The target is a SnoaL-like domain-containing protein from Actinomycetes.

Target sequence: MNHAHPTEHSAAAHAELRRRIDEAVDALRTKDLAALERLYTPDVVSFDIEPPLQHVGIAAKLANWARVFEVFDTVTYEVRDLTFTAGADVAFGHAFARLGGTRADGTATSGIWVRVSYGLRRIDGAWLIAHDQVSVPLDIRTGRGVVDLEP

Starting binder sequence: MQTLFEWAEEQSEKAGLSENNIDKVIWLVFFQIYGDPDGFNTDEPEIRARQEKDILAFIERLAQ

In silico complex, binder last:
Amino acid sequence: MNHAHPTEHSAAAHAELRRRIDEAVDALRTKDLAALERLYTPDVVSFDIEPPLQHVGIAAKLANWARVFEVFDTVTYEVRDLTFTAGADVAFGHAFARLGGTRADGTATSGIWVRVSYGLRRIDGAWLIAHDQVSVPLDIRTGRGVVDLEP
Amino acid sequence: MQTLFEWAEEQSEKAGLSENNIDKVIWLVFFQIYGDPDGFNTDEPEIRARQEKDILAFIERLAQ
Repeated sequence: MNHAHPTEHSAAAHAELRRRIDEAVDALRTKDLAALERLYTPDVVSFDIEPPLQHVGIAAKLANWARVFEVFDTVTYEVRDLTFTAGADVAFGHAFARLGGTRADGTATSGIWVRVSYGLRRIDGAWLIAHDQVSVPLDIRTGRGVVDLEP
Repeated sequence: MQTLFEWAEEQSEKAGLSENNIDKVIWLVFFQIYGDPDGFNTDEPEIRARQEKDILAFIERLAQ
């Protein structure tokens, strides 16, 4: 049936997009680089909170996560207010997120709340992350990132 | 007046860490400052001493 009701089609896309982000969050929590690799396009462009200006390609993206994972024995990752807008083959979304975990000395940390934006493409029937960005607001009066805001 | 980031990078270089391993130390410092209770207070002697001790232990593990 090529006549699915638009609301039903949109609801299915939103559910699949939420599953993709949930899978990404689960992969982060388990430090599963192989699972992360399968959720991104090979040519993903990623903007992290710190330099360099960008990470281009899945290898660079995974290497960046691998460095962060070394800090923690266990990883926590919280997501709030995840929202998507979906077309047939492209979607975008945004959320707030907070990375943290436990370290080898037993210290637990929660990190800071950041803004996350996602761009996704549907390729061969699957939604894959083609772009993401992590940011905090810049206080233009001081030139400093604002790290203490909460959703 | 040396920031905790600058100090940690210097200690990492003295230990002979690769650039990739230095990046891991920089992430540890980030989470100490922005993720630990009272971590912003990197100039308070007790907090700074704890931060430096943990950084050196981490560097030692990476250097093995």

All structures and binding outcomes described here are computed predictions, and none comes from an experiment.

The first round combines p.Asn20Ser and p.Leu28Glu in the binder's second helix. Asn20 hydrogen-bonds to target Arg67, while Leu28 rests against target Val71 and Arg103. Applied to the starting design, the pair is predicted to disfavor binding, so that design remains the parent, the best so far. The variant cannot be placed reliably on the target. A lost hydrogen bond or a charge beside nonpolar Val71 could each be responsible.

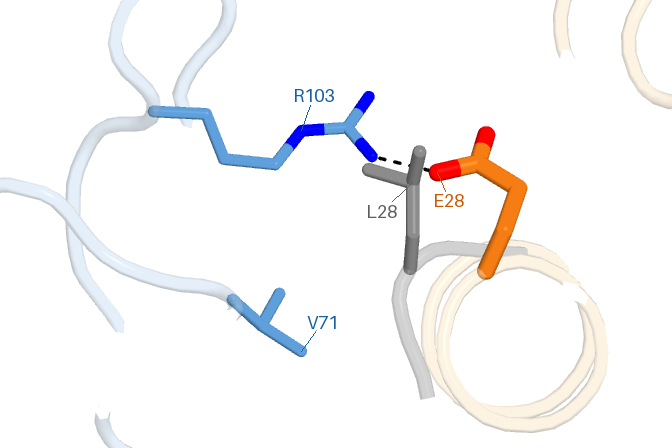
The p.Leu28Glu site is shown with target Val71 and Arg103, with the old side chain gray, the new one orange and target residues blue. Throughout, dashed lines are the polar contacts of just the one model drawn; the description keeps to bonds found in a majority of the models.

Round 2 makes p.Gly35Asn in the second helix, where the glycine backbone hydrogen-bonds to target Thr109. Introducing it lowers the predicted affinity, and the parent stands. No dependable bound structure emerges to explain the loss.

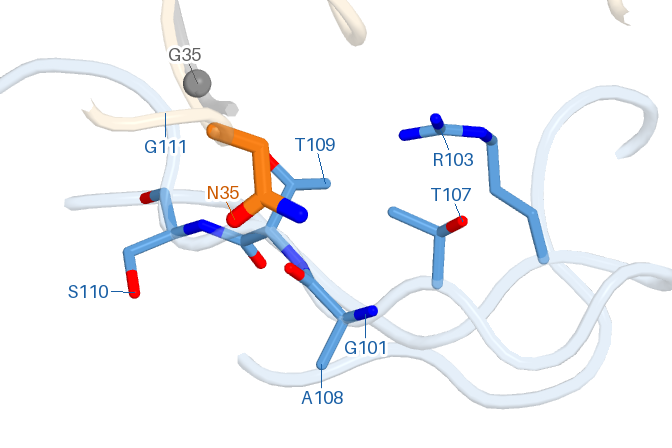
The p.Gly35Asn variant is overlaid on the parent's pose near target Arg103, Thr109, Ser110 and Gly111.

Round 3 tests p.Phe31Val, replacing a second-helix ring that touches target Phe72, Leu99, Thr109 and Gly111. Modelled binding worsens, and Phe31 stays. The variant's placement is uncertain, but valine is probably too short to fill this largely nonpolar site.

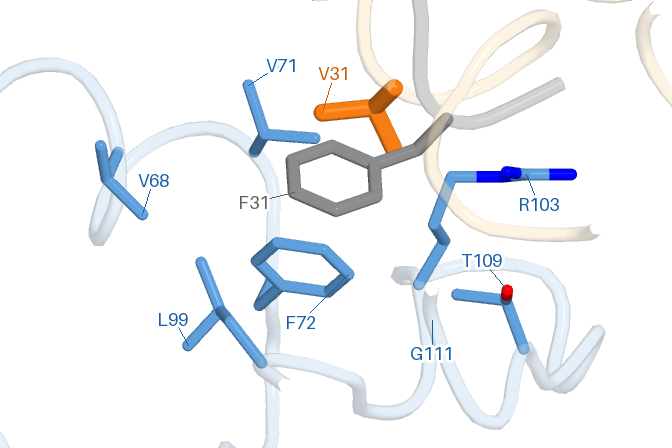
The p.Phe31Val site is shown among target Val68, Val71, Phe72, Leu99 and Thr109.

In round 4, p.Gln32Leu alters a second-helix residue that only grazes target Arg103. Judged against the parent, it confers essentially no change in predicted binding and is not kept. Leucine also just brushes Arg103, which suggests a peripheral position, although some neighboring contacts rearrange.

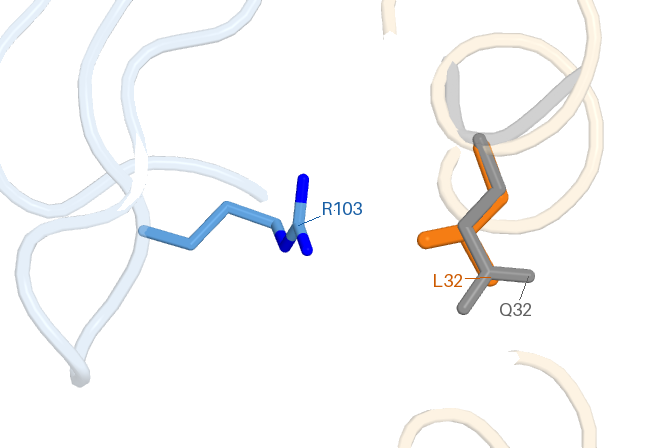
The p.Gln32Leu site is shown beside target Arg103.

Round 5 makes p.Lys24Arg in the second helix, where lysine lies against target Arg67 and Glu70. Applied to the parent, it is predicted to disfavor binding and is dropped. No reliable complex is obtained. Because the charge is conserved, the shape of the side chain probably matters.

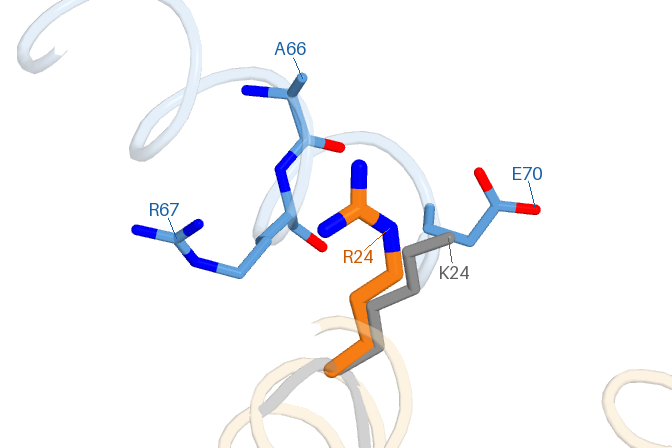
The p.Lys24Arg variant is overlaid on the parent's pose near target Ala66, Arg67 and Glu70.

Round 6 pairs p.Asp23Arg with p.Asp54Glu. In the binder's second helix, Asp23 forms a salt bridge with target Arg67; in its third, Asp54 sits near the like-charged target Asp105. Introducing both greatly raises the predicted affinity, and the variant becomes the parent.

Arg23 forms a salt bridge with target Glu50 and a hydrogen bond to the backbone of target Pro51, though it lies close to positive Arg67. Glu54 is still near Asp105, but with its extra methylene it reaches target Arg103 and forms a salt bridge. Binder Lys24 also gains a salt bridge to target Glu70, while binder Phe58 and Leu62 meet target Val71 and Glu70, respectively. This round alone cannot divide the credit between the replacements.

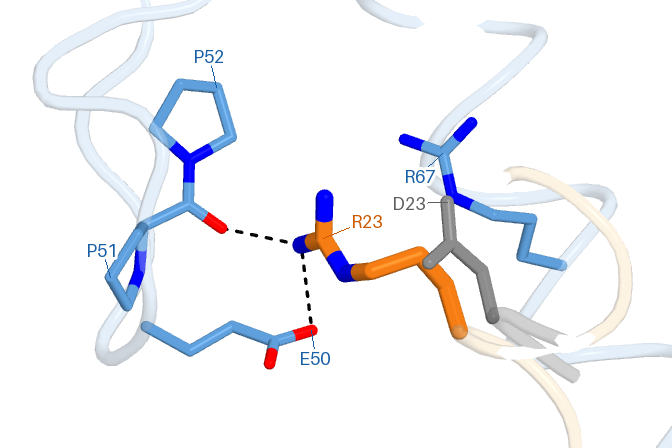
The p.Asp23Arg site is shown with target Glu50, Pro51, Pro52 and Arg67.

Round 7 combines p.Arg23Glu, at the residue paired with target Glu50, and p.Arg61Ile, at a third-helix residue that skims target Ala104. Computed binding worsens, and neither is retained. Glu23 puts a negative charge near Glu50, and Ile61 makes no lasting target contact. Repulsion is a plausible cause, though a cost at position 61 cannot be excluded.

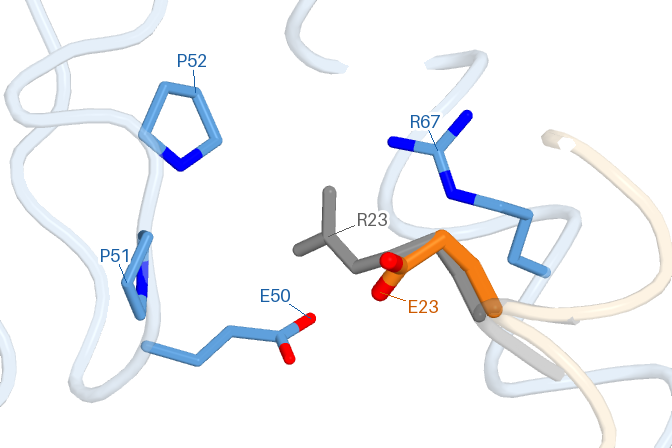
The p.Arg23Glu site is shown with target Glu50, Pro51, Pro52 and Arg67.

Round 8 tries p.Phe31Val on the present parent, whose ring still meets target Phe72, Leu99, Thr109 and Gly111. Judged against that parent, it confers diminished predicted binding and is set aside. Valine touches target Phe72, Arg103 and Thr109 but misses Leu99 and Gly111, supporting the inference that this site needs a large side chain.

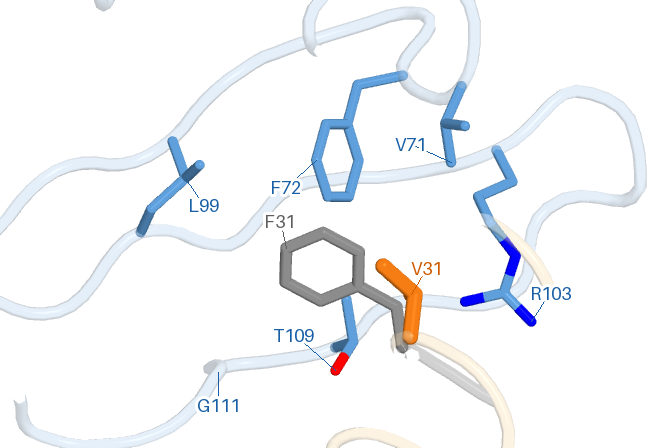
The p.Phe31Val site is shown among target Phe72, Leu99, Arg103, Thr109 and Gly111.

In round 9, p.Arg23Gly removes the side chain that engages target Glu50 and Pro51 and lies against Arg67. Applied to the parent, it is predicted to favor binding and is carried forward. Gly23 scarcely reaches Arg67. Binder Trp27 gains contact with target Asp48 and Arg67, giving up Ile49 and a hydrogen bond to Glu50. Relief of repulsion or crowding near Arg67 may outweigh the lost salt bridge.

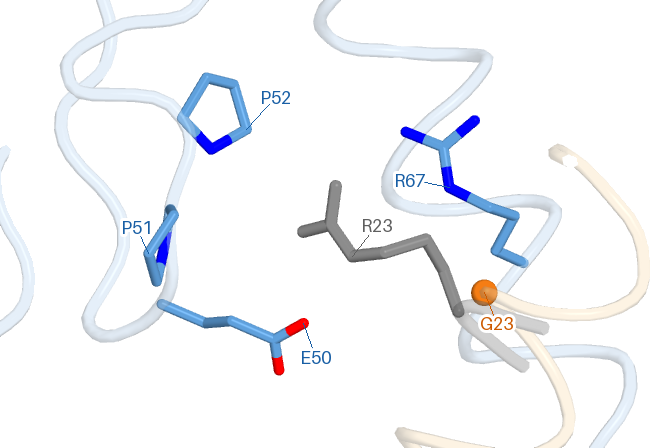
The p.Arg23Gly site is shown with target Glu50, Pro51, Pro52 and Arg67.

Round 10 makes p.Leu28His at the leucine touching target Val71 and Arg103. Introducing it sharply lowers the predicted affinity, so Leu28 stays. Histidine retains only Val71, and binder Glu54 no longer nestles against Arg103. A polar ring probably fits poorly where leucine covers nonpolar surface.

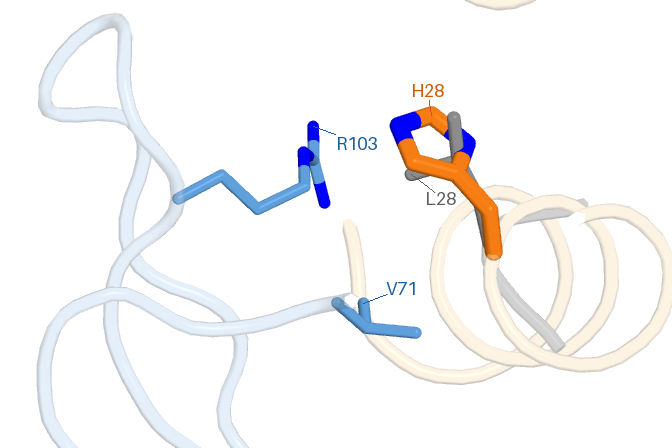
The p.Leu28His site is shown with target Val71 and Arg103.

Round 11 returns to p.Gly35Asn, with the glycine backbone again bonded to target Thr109. Predicted binding holds, and the parent is unchanged. Asparagine hydrogen-bonds to the backbone of target Leu99 and touches Thr109 and Gly111, while binder Phe30 and Phe31 lose contact with target Ile112 and Gly111, respectively. Gains and losses may cancel. Comparison with round 2 shows that a replacement's effect can depend on its parent.

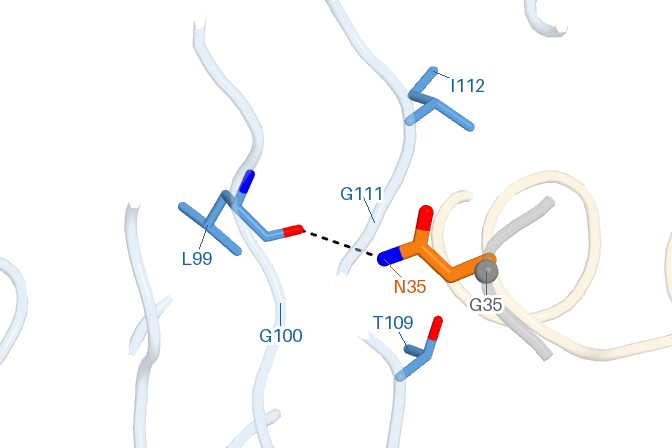
The p.Gly35Asn site is shown near target Leu99, Thr109, Gly111 and Ile112.

Round 12 tests p.Trp7Phe in the first helix, where tryptophan has no persistent target contact. Judged against the parent, it confers no appreciable change in modelled binding and is not adopted. Phenylalanine also stays off the interface, so either ring appears tolerable.

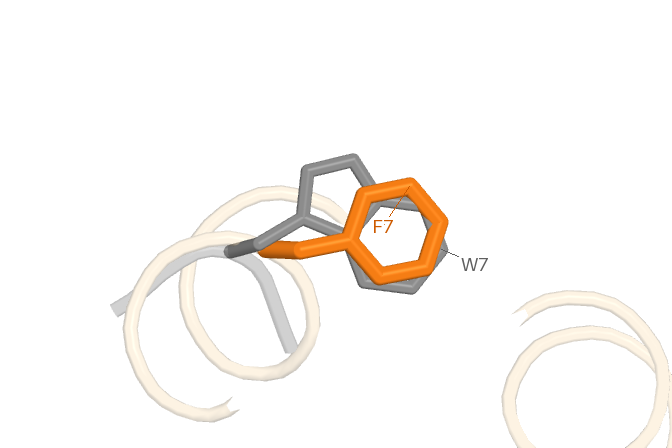
The p.Trp7Phe site is shown, with no target residue near enough to draw.

Round 13 combines p.Trp7Phe with p.Glu13Asp, both at first-helix positions without stable target contacts. Applied to the parent, the pair is predicted to disfavor binding strongly and is discarded. There is no trustworthy complex whose contacts could explain this. Since p.Trp7Phe alone is neutral, suspicion falls on Asp13 or the combination. Aspartate forms helices less readily than glutamate and may weaken the fold.

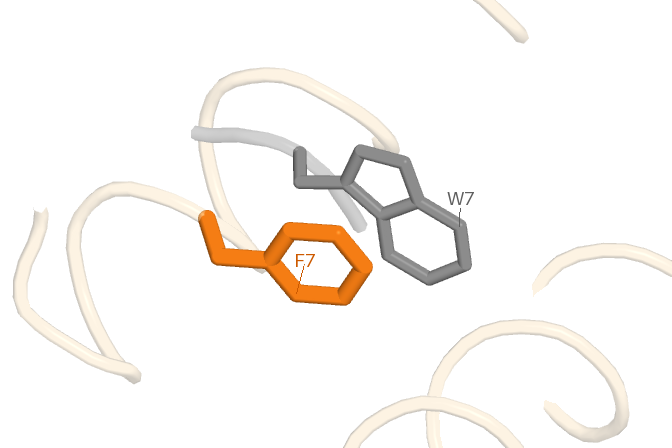
The p.Trp7Phe site of the paired variant is shown, with no target residue within drawing range.

Round 14 makes p.Glu54Asp, shortening the side chain that bridges to target Arg103. Introducing it greatly lowers the computed affinity, and Glu54 stays. Aspartate loses Arg103 yet remains near negative target Asp105. This reversal isolates position 54 and suggests that glutamate's reach contributes to the gain in round 6.

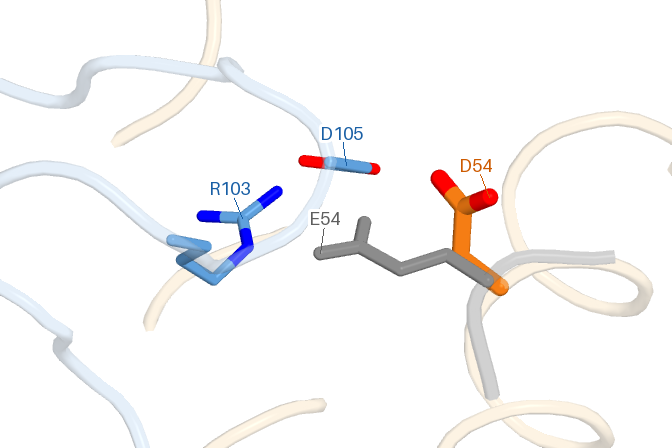
The p.Glu54Asp site is shown with target Arg103 and Asp105.

In round 15, p.Lys24Tyr replaces the lysine that lies along target Arg67 and forms a salt bridge with Glu70. Predicted binding worsens markedly, and the parent stands. The variant has no well-defined placement. Tyrosine lacks the charge to pair with Glu70, and its ring may be too bulky here.

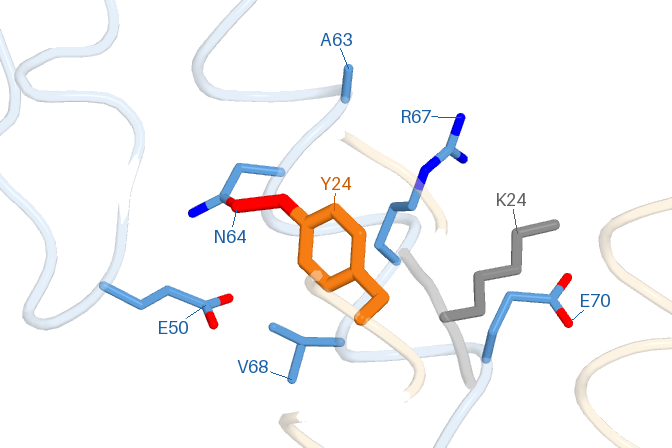
The p.Lys24Tyr site is shown among target Glu50, Asn64, Arg67, Val68 and Glu70.

Round 16 revisits p.Lys24Arg, now with the lysine paired to target Glu70. Judged against the parent, it confers greatly diminished predicted binding and is rejected. Arginine touches target Arg67 and Glu70 but forms no salt bridge. As round 5 is also unfavorable, the broad guanidinium group probably fits badly beside Arg67.

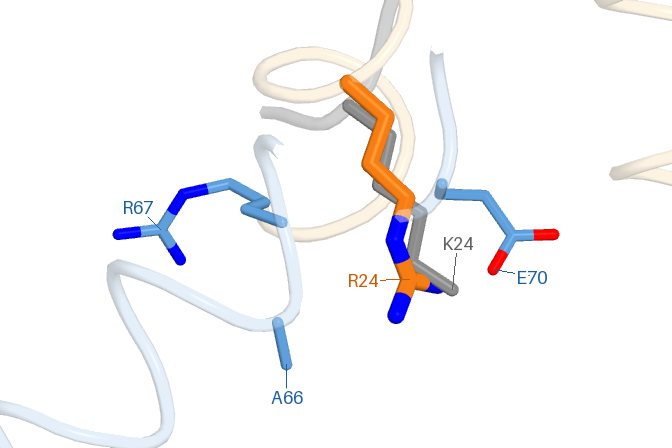
The p.Lys24Arg site is shown with target Ala66, Arg67 and Glu70.

Round 17 makes p.Ile26Arg in the second helix, where isoleucine has only glancing contact with target Glu50. Applied to the parent, it is predicted to favor binding strongly, giving a new parent. Arg26 forms a salt bridge with Glu50, which binder Phe30 now also touches, and binder Trp27 gains a hydrogen bond to target Asn64. Position 26 seems to reach Glu50 without the repulsion from target Arg67 that arginine faces at position 23.

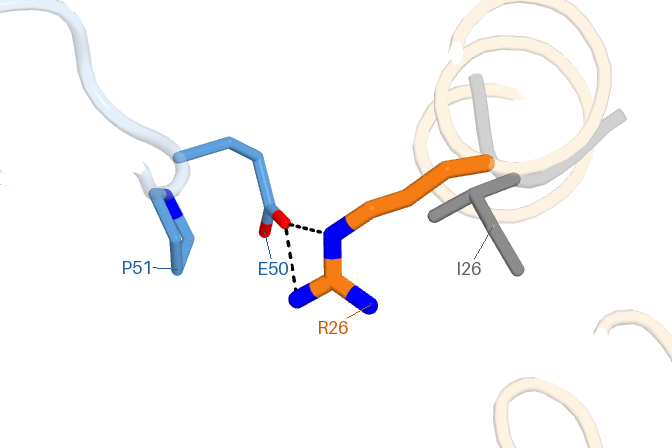
The p.Ile26Arg site is shown with target Glu50 and Pro51.

Round 18 tests p.Phe40Gln in a binder loop, where the ring leans on target Arg144. Introducing it lowers the predicted affinity, so Phe40 stays. Glutamine keeps no consistent target contact. The likely cost is the loss of an aromatic face against arginine, which contacts gained elsewhere apparently do not repay.

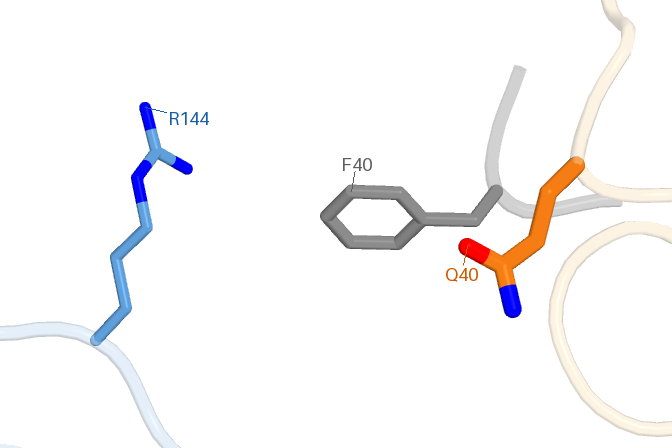
The p.Phe40Gln site is shown beside target Arg144.

The best design overall is that of round 17. It differs from the start by p.Asp23Gly, p.Ile26Arg and p.Asp54Glu, and is predicted to bind far better, with a confidently modelled interface.

Final binder sequence: MQTLFEWAEEQSEKAGLSENNIGKVRWLVFFQIYGDPDGFNTDEPEIRARQEKEILAFIERLAQ

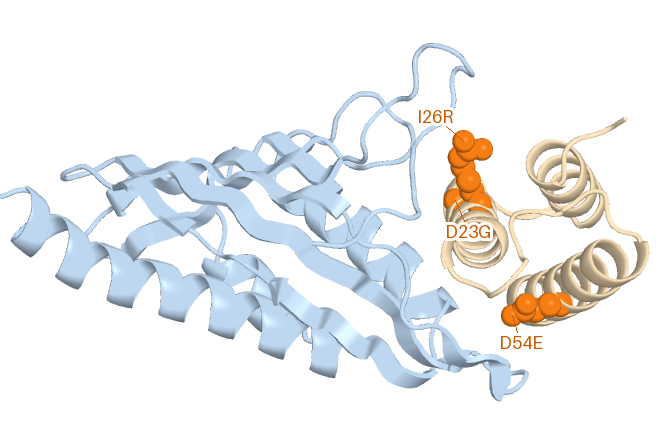
The whole final complex is shown with the target pale blue, the binder pale orange and the side chains that differ from the start as orange spheres.

For this target, the predictions favor a binder helix with a nonpolar, aromatic face: Trp27 against target residues 48 to 50, Arg67 and Val68; Leu28 against Val71; and Phe31 against Phe72 and Leu99. Binder Phe30 and Tyr34 extend this face, although they, like Trp27, are never varied. The loop ring of Phe40 adds contact with target Arg144.

Around this face, the predictions favor charges of suitable length and placement: binder Lys24 for target Glu70, Arg26 for target Glu50 and Glu54 for target Arg103. At binder position 23, beside target Arg67, glycine is preferred to arginine. They disfavor a small side chain at 31, polar ones at 28 and 40, and arginine or tyrosine at 24. Shortening glutamate to aspartate is also best avoided at 54, and possibly at 13, even though the charge is preserved.